# Tuning a nanobody against the thioesterase YigI

The target is the medium/long-chain acyl-CoA thioesterase YigI from Actinomycetes.

Target sequence: MPETLLPRADEVERLILASPFHRWLGLRVTALSERSITVQAPWREEFVSDPGRGTAHGGVLAAMADLAADWALVGTIGRAVPTVDLRVDYLRPARPGPLTAVGTVVKPGRQVSVSEAVVTGADGKVVAVGRGTFLSAVEGASR

Starting nanobody, numbered sequentially rather than by an antibody scheme: DVQLQASGGGSVQAGGSLRLSCVASQNIFENNITGWYRQVPGSQRERVALIFLGTTVYAGSVEGRFTISRDNAKNSIYLQMNNLKPEDSAVYYCRAKSFRVYWGQGTQVTVSS

This is the structural model for those sequences.
């Protein structure tokens, strides 16, 4: 049987939207592979950090990085899992417009997996990068 | 290694119902994307239904007629198939993904006109 039968991006989108927070973000899943996922959030005025500058709150960029890195694991280990830690580097202001995050699995592990994410703004420039560890343990692990 | 055992297939007249079961040798369904697929000879397997935690996704051709469910205590998933049509005839496979993909052996569903 071919192991390439991944869930489709639209099916994973429905699963990720079980979270009210992800629905509030308006998330779309635009690509999925064995080790990666691409998600997009349309701009919301509620993303604004400083009304004078009009750029996105760093917390929104971190949320995009976290969820993309986490859900990148779907193709590798068959589930999204709790975050253990996440480090985010904020590289550029994110101007109004859709935010895109590409999550990529760096190292799958039975206990802990490592994934990273790149967040880009509407102009295609990288606004943040993230890297985290995720609790992938099944047996003996807390939920 | 996880083993999946599918059962519950059979022959039924159009409009009838069947319930498929899939039992796993260990707890794999609770926290992993799992589901049911079907295959007609000469075609690729197609997704019928998926479940992850409390969320379900269905193929358009079966939505409203089929229901996937999970019983974590029994390490089992089910597919309730109502209002069956001849085009639902296929071998049905359960599937779970962890670090590997696990397939059940399949159970035949045959729907007569």
């Amino acid at each position: 049987m071919p192991e390439t039968l991944l869930p489709r991006a639209d099916e994973v989108e429905r699963l990720i939207l079980a979270s009210p927070f992800h629905r509030w973000l308006g998330l779309r899943v635009t690509a999925l592979s064995e080790r990666s996922i691409t998600v997009q959030a349309p701009w919301r005025e509620e993303f604004v950090s400083d009304p004078g500058r009009g750029t996105a709150h760093g917390g929104v960029l971190a949320a995009m990085a976290d969820l993309a890195a986490d859900w990148a694991l779907v193709g590798t280990i068959g589930r999204a899992v709790p975050t253990v830690d996440l480090r985010v580097d904020y590289l550029r202001p994110a101007r109004p417009g859709p935010l895109t995050a590409v999550g990529t699995v760096v190292k799958p592990g039975r206990q802990v997996s490592v994934s990273e994410a790149v967040v880009t703004g509407a102009d295609g420039k990288v606004v943040a990068v993230g890297r985290g560890t995720f609790l992938s343990a099944v047996e003996g692990a807390s939920r | 290694d996880v083993q999946l055992q599918a059962s519950g297939g059979g022959s039924v007249q159009a409009g009838g119902s069947l319930r498929l079961s899939c039992v796993a040798s260990q707890n794999i369904f609770e926290n992993n994307i799992t589901g049911w697929y079907r295959q007609v000879p000469g075609s690729q397997r197609e997704r019928v239904a998926l479940i992850f935690l409390g969320t379900t996704v269905y193929a358009g051709s079966v939505e409203g007629r089929f229901t996937i469910s999970r019983d974590n205590a029994k390490n089992s998933i089910y597919l309730q198939m109502n209002n069956l049509k001849p085009e639902d005839s296929a071998v049905y496979y359960c599937r779970a993904k962890s670090f590997r993909v696990y397939w059940g052996q399949g159970t035949q569903v045959t729907v007569s006109s």

Every structure and binding effect here is a computed prediction, and nothing has been measured.

## Step 1: p.Leu50Tyr

Q: Keep or toss p.Leu50Tyr, binding-wise?

A: Toss; predicted binding is far worse. The binder's Leu50, in the CDR2 loop, rests against Glu11 on a target helix. With tyrosine there, the nanobody has no reliable placement, perhaps because the larger, rigid ring does not fit beside the helix. The starting design remains the running best.

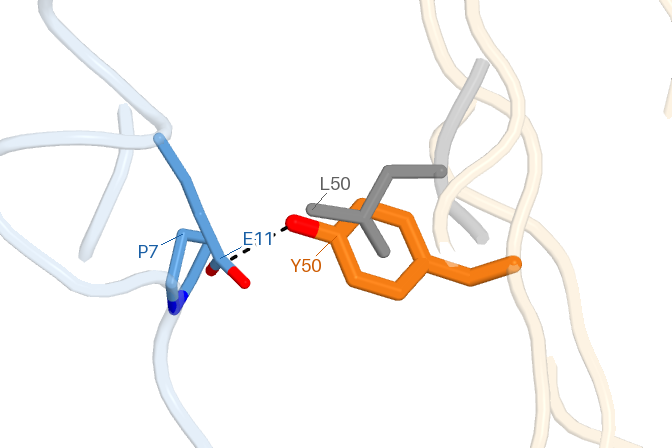
The p.Leu50Tyr site, with the old side chain in gray, the new one in orange, and target residues Pro7 and Glu11 in blue. Throughout, dashed lines are the polar contacts of just the one model drawn; some don't hold up in repeat predictions, and the text doesn't count them.

## Step 2: p.Phe99Thr

Q: Does p.Phe99Thr reduce the binder's affinity for the target?

A: Yes, predicted affinity falls sharply. Phe99, in the binder's CDR3, lies across target Ile77, Pro108, Gly109 and Arg110. Small, branched threonine probably cannot cover that patch as a flat ring does, and no convincing complex emerges.

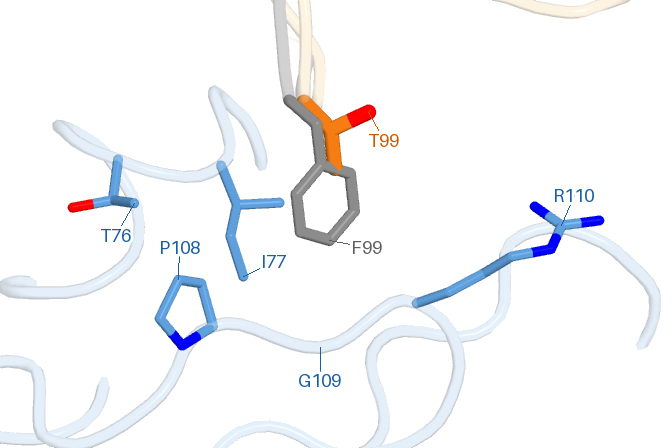
The p.Phe99Thr site with target Ile77, Pro108, Gly109 and Arg110.

## Step 3: p.Thr55Ile

Q: Does p.Thr55Ile compromise recognition of the target?

A: Yes, modelled recognition is badly compromised. The binder's Thr55, in CDR2, touches target Leu15. Isoleucine looks like a natural partner for leucine, yet the binding geometry becomes uncertain. Extra bulk or the missing hydroxyl could be responsible; the contacts do not say.

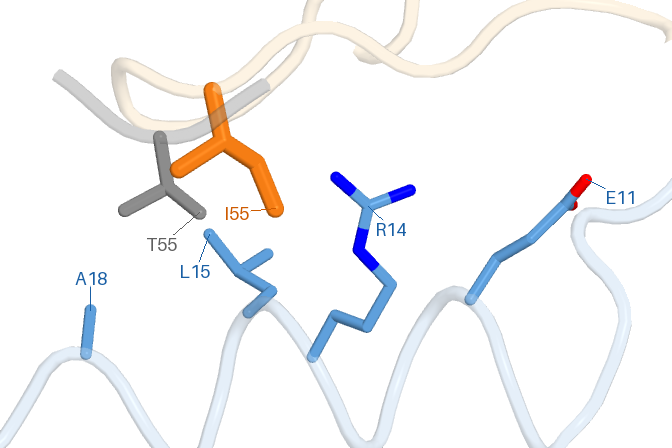
The p.Thr55Ile site with target Glu11, Arg14, Leu15 and Ala18.

## Step 4: p.Phe52Ala

Q: With p.Phe52Ala, would the binder hold the target more firmly?

A: No, the predicted hold is far weaker. Phe52, in the binder's CDR2, nestles among target Leu15, Trp71 and Arg79, bridging distant parts of that chain. Alanine removes the ring, likely leaving a hollow, and the variant finds no dependable fit.

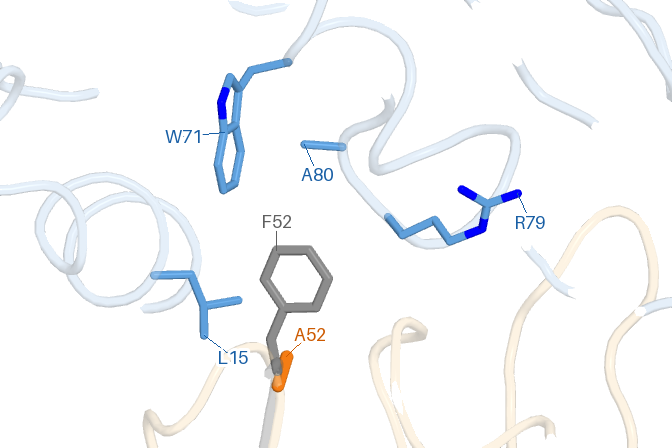
The p.Phe52Ala site with target Leu15, Trp71, Arg79 and Ala80.

## Step 5: p.Phe99Ser

Q: I'm deciding whether to order the p.Phe99Ser variant. Does it bind better or worse than the running best?

A: Worse; predicted binding drops steeply. Like threonine, serine is small and polar, and it leaves the complex ill defined. Both results suggest that target Ile77 and the Pro108 to Arg110 loop need a broad nonpolar partner.

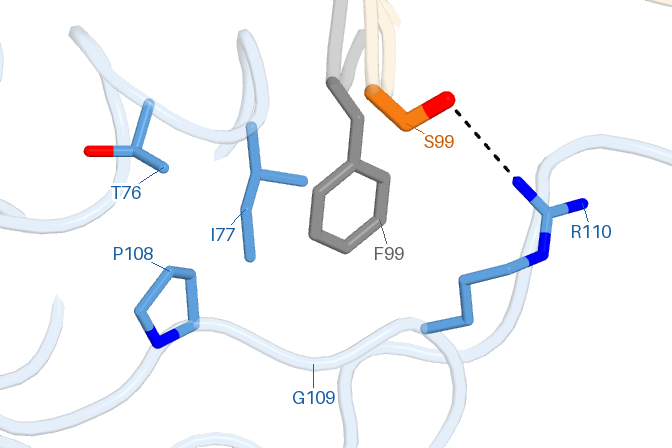
The p.Phe99Ser site with target Ile77, Pro108, Gly109 and Arg110.

## Step 6: p.Ser98Gly

Q: Is binding diminished in the p.Ser98Gly variant?

A: Yes, computed binding is diminished. The binder's Ser98 only grazes target Thr76 through Arg79, so lost contacts hardly explain why the placement turns uncertain. Glycine may instead make CDR3 too flexible right beside Phe99.

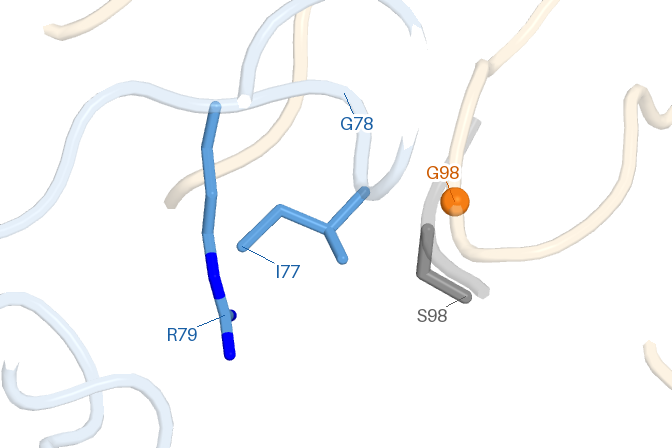
The p.Ser98Gly site with target Ile77, Gly78 and Arg79.

## Step 7: p.Val57Gln and p.Tyr58Met

Q: Keep or toss p.Val57Gln with p.Tyr58Met?

A: Toss; predicted binding worsens. In the binder's CDR2, Val57 sits against target Glu11, Arg14 and Leu15, while Tyr58 just brushes Arg14. The variant has no clear binding mode. Longer, polar glutamine may suit this helix face less than compact valine, but either substitution could be at fault.

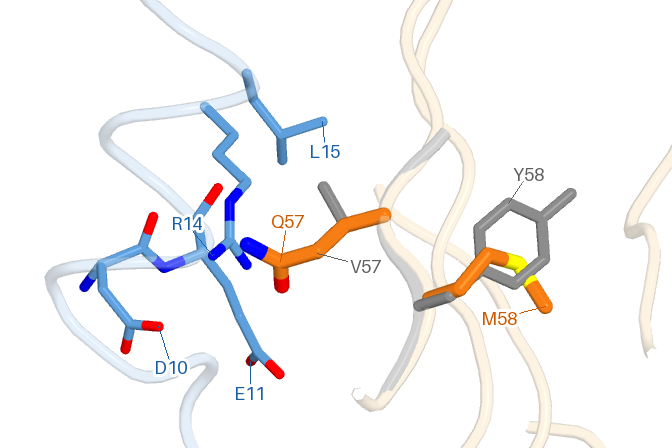
The p.Val57Gln and p.Tyr58Met sites, laid onto the earlier design's pose, with target Glu11, Arg14 and Leu15.

## Step 8: p.Lys97Asn

Q: Does p.Lys97Asn reduce affinity for the target?

A: No, it raises predicted affinity. The binder's Lys97, in CDR3, hydrogen-bonds to the backbone of target Thr76 and leans on Thr76 and Gly78. Asparagine only skims Ile77 and Gly78.

Meanwhile, in the binder's CDR1, Asn31 gains a backbone-to-backbone hydrogen bond with target Ala80, Asn32 settles against target Arg79, and Ile33 against target Gly78. Binder Phe99 loses touch with target Pro108. A shorter, neutral side chain may sit more easily beside a target loop carrying the positive Arg79. This variant becomes the running best.

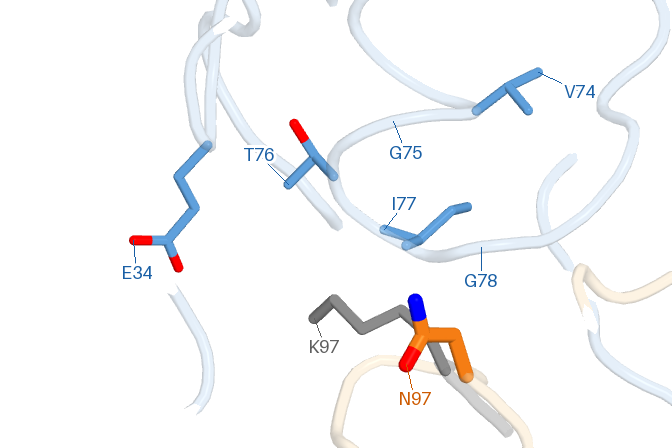
The p.Lys97Asn site with target Thr76, Ile77 and Gly78.

## Step 9: p.Asn31Asp and p.Val57Pro

Q: Do p.Asn31Asp and p.Val57Pro together compromise recognition?

A: Yes, predicted recognition suffers severely. Aspartate adds a charge where the binder's backbone meets target Ala80. Proline constrains the binder's backbone opposite target Glu11, Arg14 and Leu15, and could distort CDR2. No trustworthy complex results, and the two effects cannot be separated.

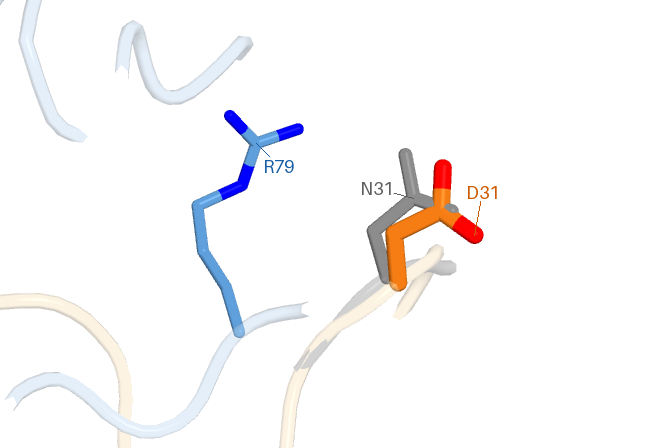
The p.Asn31Asp site, laid onto the earlier design's pose, with target Arg79.

## Step 10: p.Asn27His and p.Val57Asn

Q: Would p.Asn27His plus p.Val57Asn give a firmer hold?

A: No, the modelled hold is much looser. The binder's Asn27, in CDR1, scarcely reaches target Glu139, whereas Val57 is well seated on the target helix. The variant's position is unresolved. Losing valine is the likelier cause, since steps 7 and 9 also remove it, though never alone.

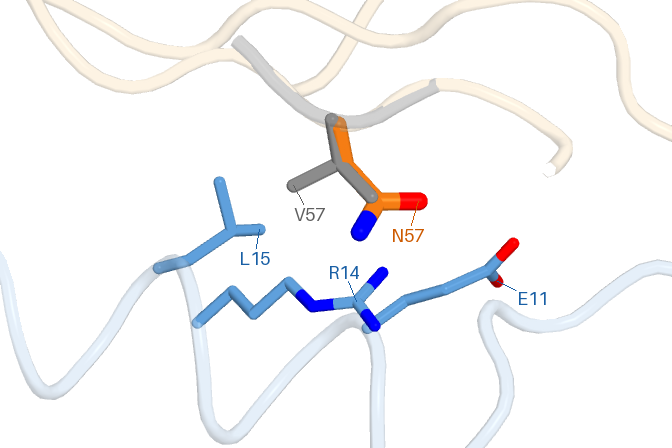
The p.Val57Asn site, laid onto the earlier design's pose, with target Glu11, Arg14 and Leu15.

## Step 11: p.Gln26Phe and p.Phe99Met

Q: Suppose I order p.Gln26Phe with p.Phe99Met. Does it bind better or worse than the running best?

A: Worse; expected binding drops a long way. The binder's Gln26, in CDR1, has no lasting target contact. Its Phe99 covers target Ile77, Gly109 and Arg110 and shares a backbone hydrogen bond with Ile77. The variant cannot be placed with confidence. Flexible methionine may be a poor stand-in for a ring despite being nonpolar, although p.Gln26Phe could contribute.

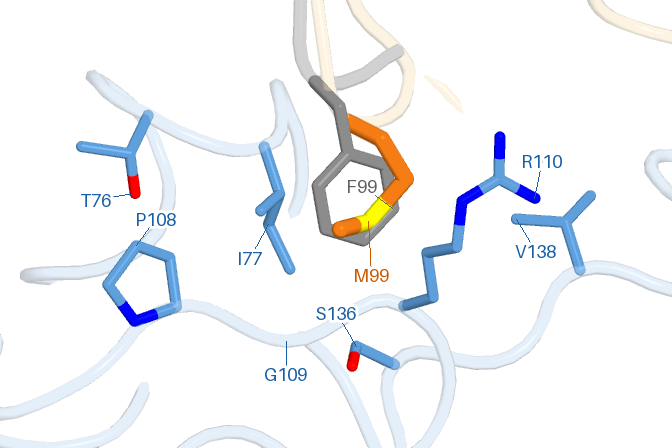
The p.Phe99Met site with target Ile77, Pro108, Gly109 and Arg110.

## Step 12: p.Tyr58Pro

Q: Is binding diminished in the p.Tyr58Pro variant?

A: No, predicted binding is about the same. Proline, like tyrosine, makes only glancing contact with target Arg14. Binder Asn97 gains contact with target Gly78, while the CDR1 contacts acquired in step 8 disappear, suggesting they are not individually essential. The running best keeps Tyr58.

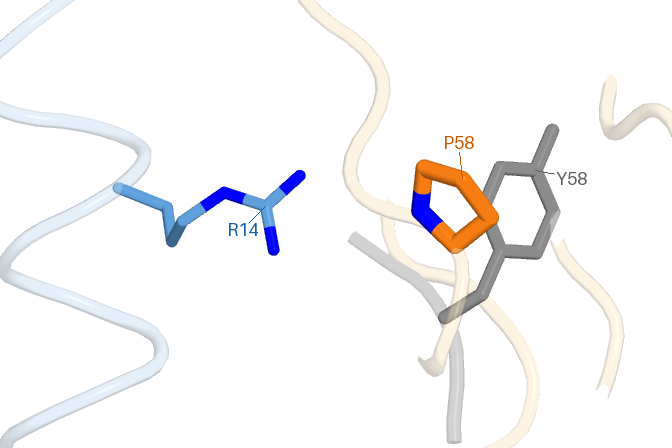
The p.Tyr58Pro site with target Arg14.

## Step 13: p.Ile33Gln

Q: Keep or toss p.Ile33Gln, binding-wise?

A: Toss; computed binding is far worse. The binder's Ile33 presses on target Leu15 while its backbone hydrogen-bonds to that of target Gly78. Glutamine yields no settled arrangement, plausibly because burying a polar amide in this greasy spot is costly.

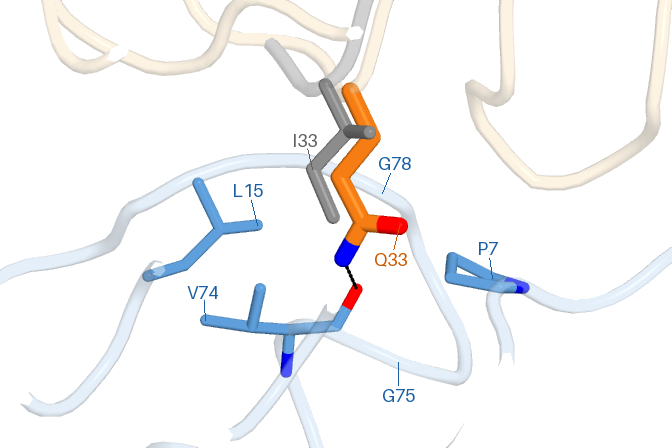
The p.Ile33Gln site with target Pro7, Leu15, Val74 and Gly78.

## Step 14: p.Asn31Ala

Q: Does p.Asn31Ala reduce the binder's affinity?

A: Yes, it greatly reduces predicted affinity, and the bound geometry is unclear. The contacts do not explain this: binder Asn31 bonds to target Ala80 through backbone atoms that alanine also has, and step 12 loses that bond harmlessly. The asparagine side chain may help shape CDR1.

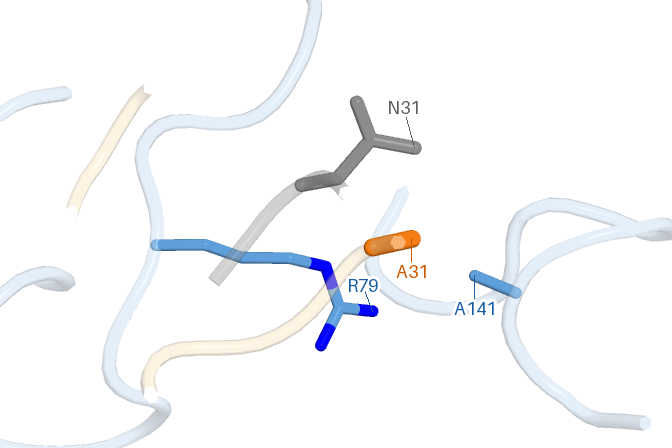
The p.Asn31Ala site with target Arg79 and Ala141.

## Step 15: p.Ile33Tyr

Q: Does p.Ile33Tyr compromise recognition of the target?

A: Yes, predicted recognition is heavily compromised, with no credible docking. Tyrosine is probably too large for the space beside target Leu15 and could pry apart the backbone bond to target Gly78. Together with step 13, this points to a compact, nonpolar side chain here.

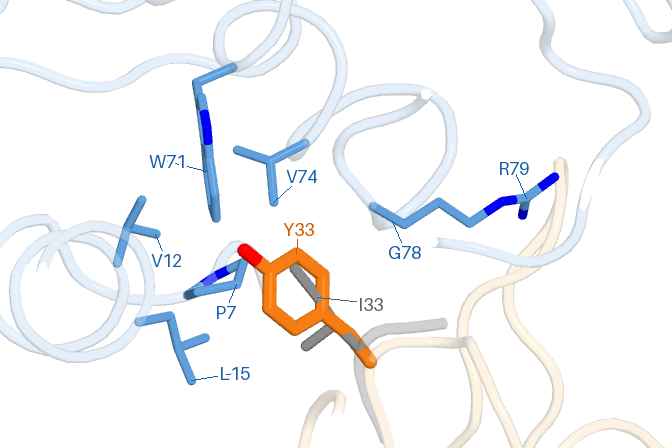
The p.Ile33Tyr site with target Leu15, Trp71, Val74 and Gly78.

## Step 16: p.Gly54Asp and p.Ser98Asp

Q: With p.Gly54Asp and p.Ser98Asp, would the binder hold on more firmly?

A: Yes, the predicted hold is firmer. Where the binder's Ser98 merely brushes target Ile77, Asp98 lies against target Arg79 and forms a salt bridge with it. Neighboring Phe99 regains target Pro108. Binder position 54, in CDR2, makes no persistent contact before or after.

Pairing a negative side chain with arginine is the likelier source of the gain, but neither substitution is tested alone. Both enter the running best.

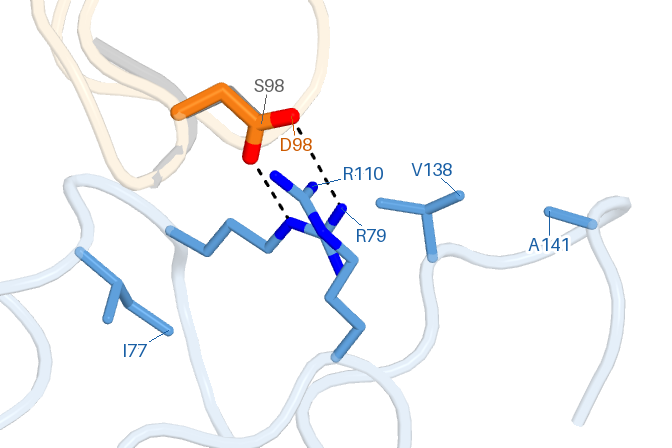
The p.Ser98Asp site with target Ile77, Arg79 and Arg110.

## Step 17: p.Phe52Tyr

Q: I'm considering ordering p.Phe52Tyr. Does it bind better or worse than the running best?

A: Better; predicted binding improves. The binder's Phe52 now contacts target Leu15, Trp71, Val74, Arg79 and Ala80. Tyrosine stays against Leu15, Trp71 and Arg79, gives up Val74, and hydrogen-bonds to the Ala80 backbone. It seems to preserve the ring's fit while offering a hydroxyl to a polar backbone group.

Nearby, binder Asn31 trades its Ala80 bond for contact with target Val138, and binder Asn32 hydrogen-bonds to target Arg79. The binder's Ile33 shifts its packing from target Gly78 toward Leu15, and its Leu53 leaves Ala80. The substitution is kept.

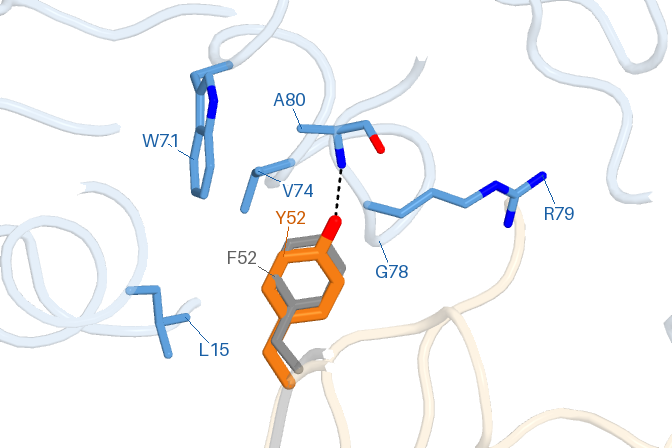
The p.Phe52Tyr site with target Leu15, Trp71, Arg79 and Ala80.

## The resulting design

The overall best carries p.Phe52Tyr, p.Gly54Asp, p.Lys97Asn and p.Ser98Asp. Its predicted binding is far better than the starting design's, and its interface is modelled with confidence.

Final sequence: DVQLQASGGGSVQAGGSLRLSCVASQNIFENNITGWYRQVPGSQRERVALIYLDTTVYAGSVEGRFTISRDNAKNSIYLQMNNLKPEDSAVYYCRANDFRVYWGQGTQVTVSS

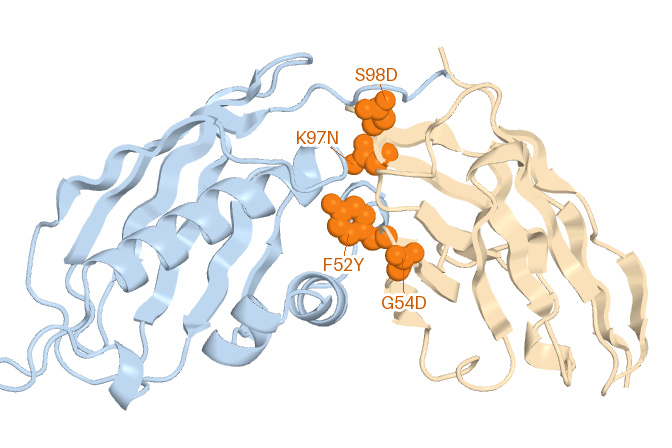
The whole final complex, with the target in pale blue, the binder in pale orange, and side chains that differ from the start as orange spheres.

## What this target wants from a binder

The predictions favor aromatic rings at binder positions 52 and 99. Tyr52 fits among target Leu15, Trp71 and Arg79 and bonds to the Ala80 backbone, while Phe99 covers target Ile77 and Pro108 through Arg110. Compact, nonpolar Ile33 meets target Pro7, Leu15 and Val74 and pairs backbones with Gly78. Along the target's Glu11 to Leu15 helix face, the binder's modestly sized Leu50, Thr55 and probably Val57 are preferred.

Among polar positions, the predictions favor asparagine at 31 and 97, and apparently aspartate at 98, which ends up in salt bridges with target Arg79 and Arg110. The binder's framework adds contacts that no step tests: Arg47 pairs with target Glu11, and Arg95 and Trp103 meet target Leu5.

The predictions argue against removing either ring, adding bulk at 33, 50 or 55, or putting a polar side chain at 33, alanine at 31 or glycine at 98. Polar residues and proline at 57 also look unfavorable, though that evidence comes only from paired substitutions.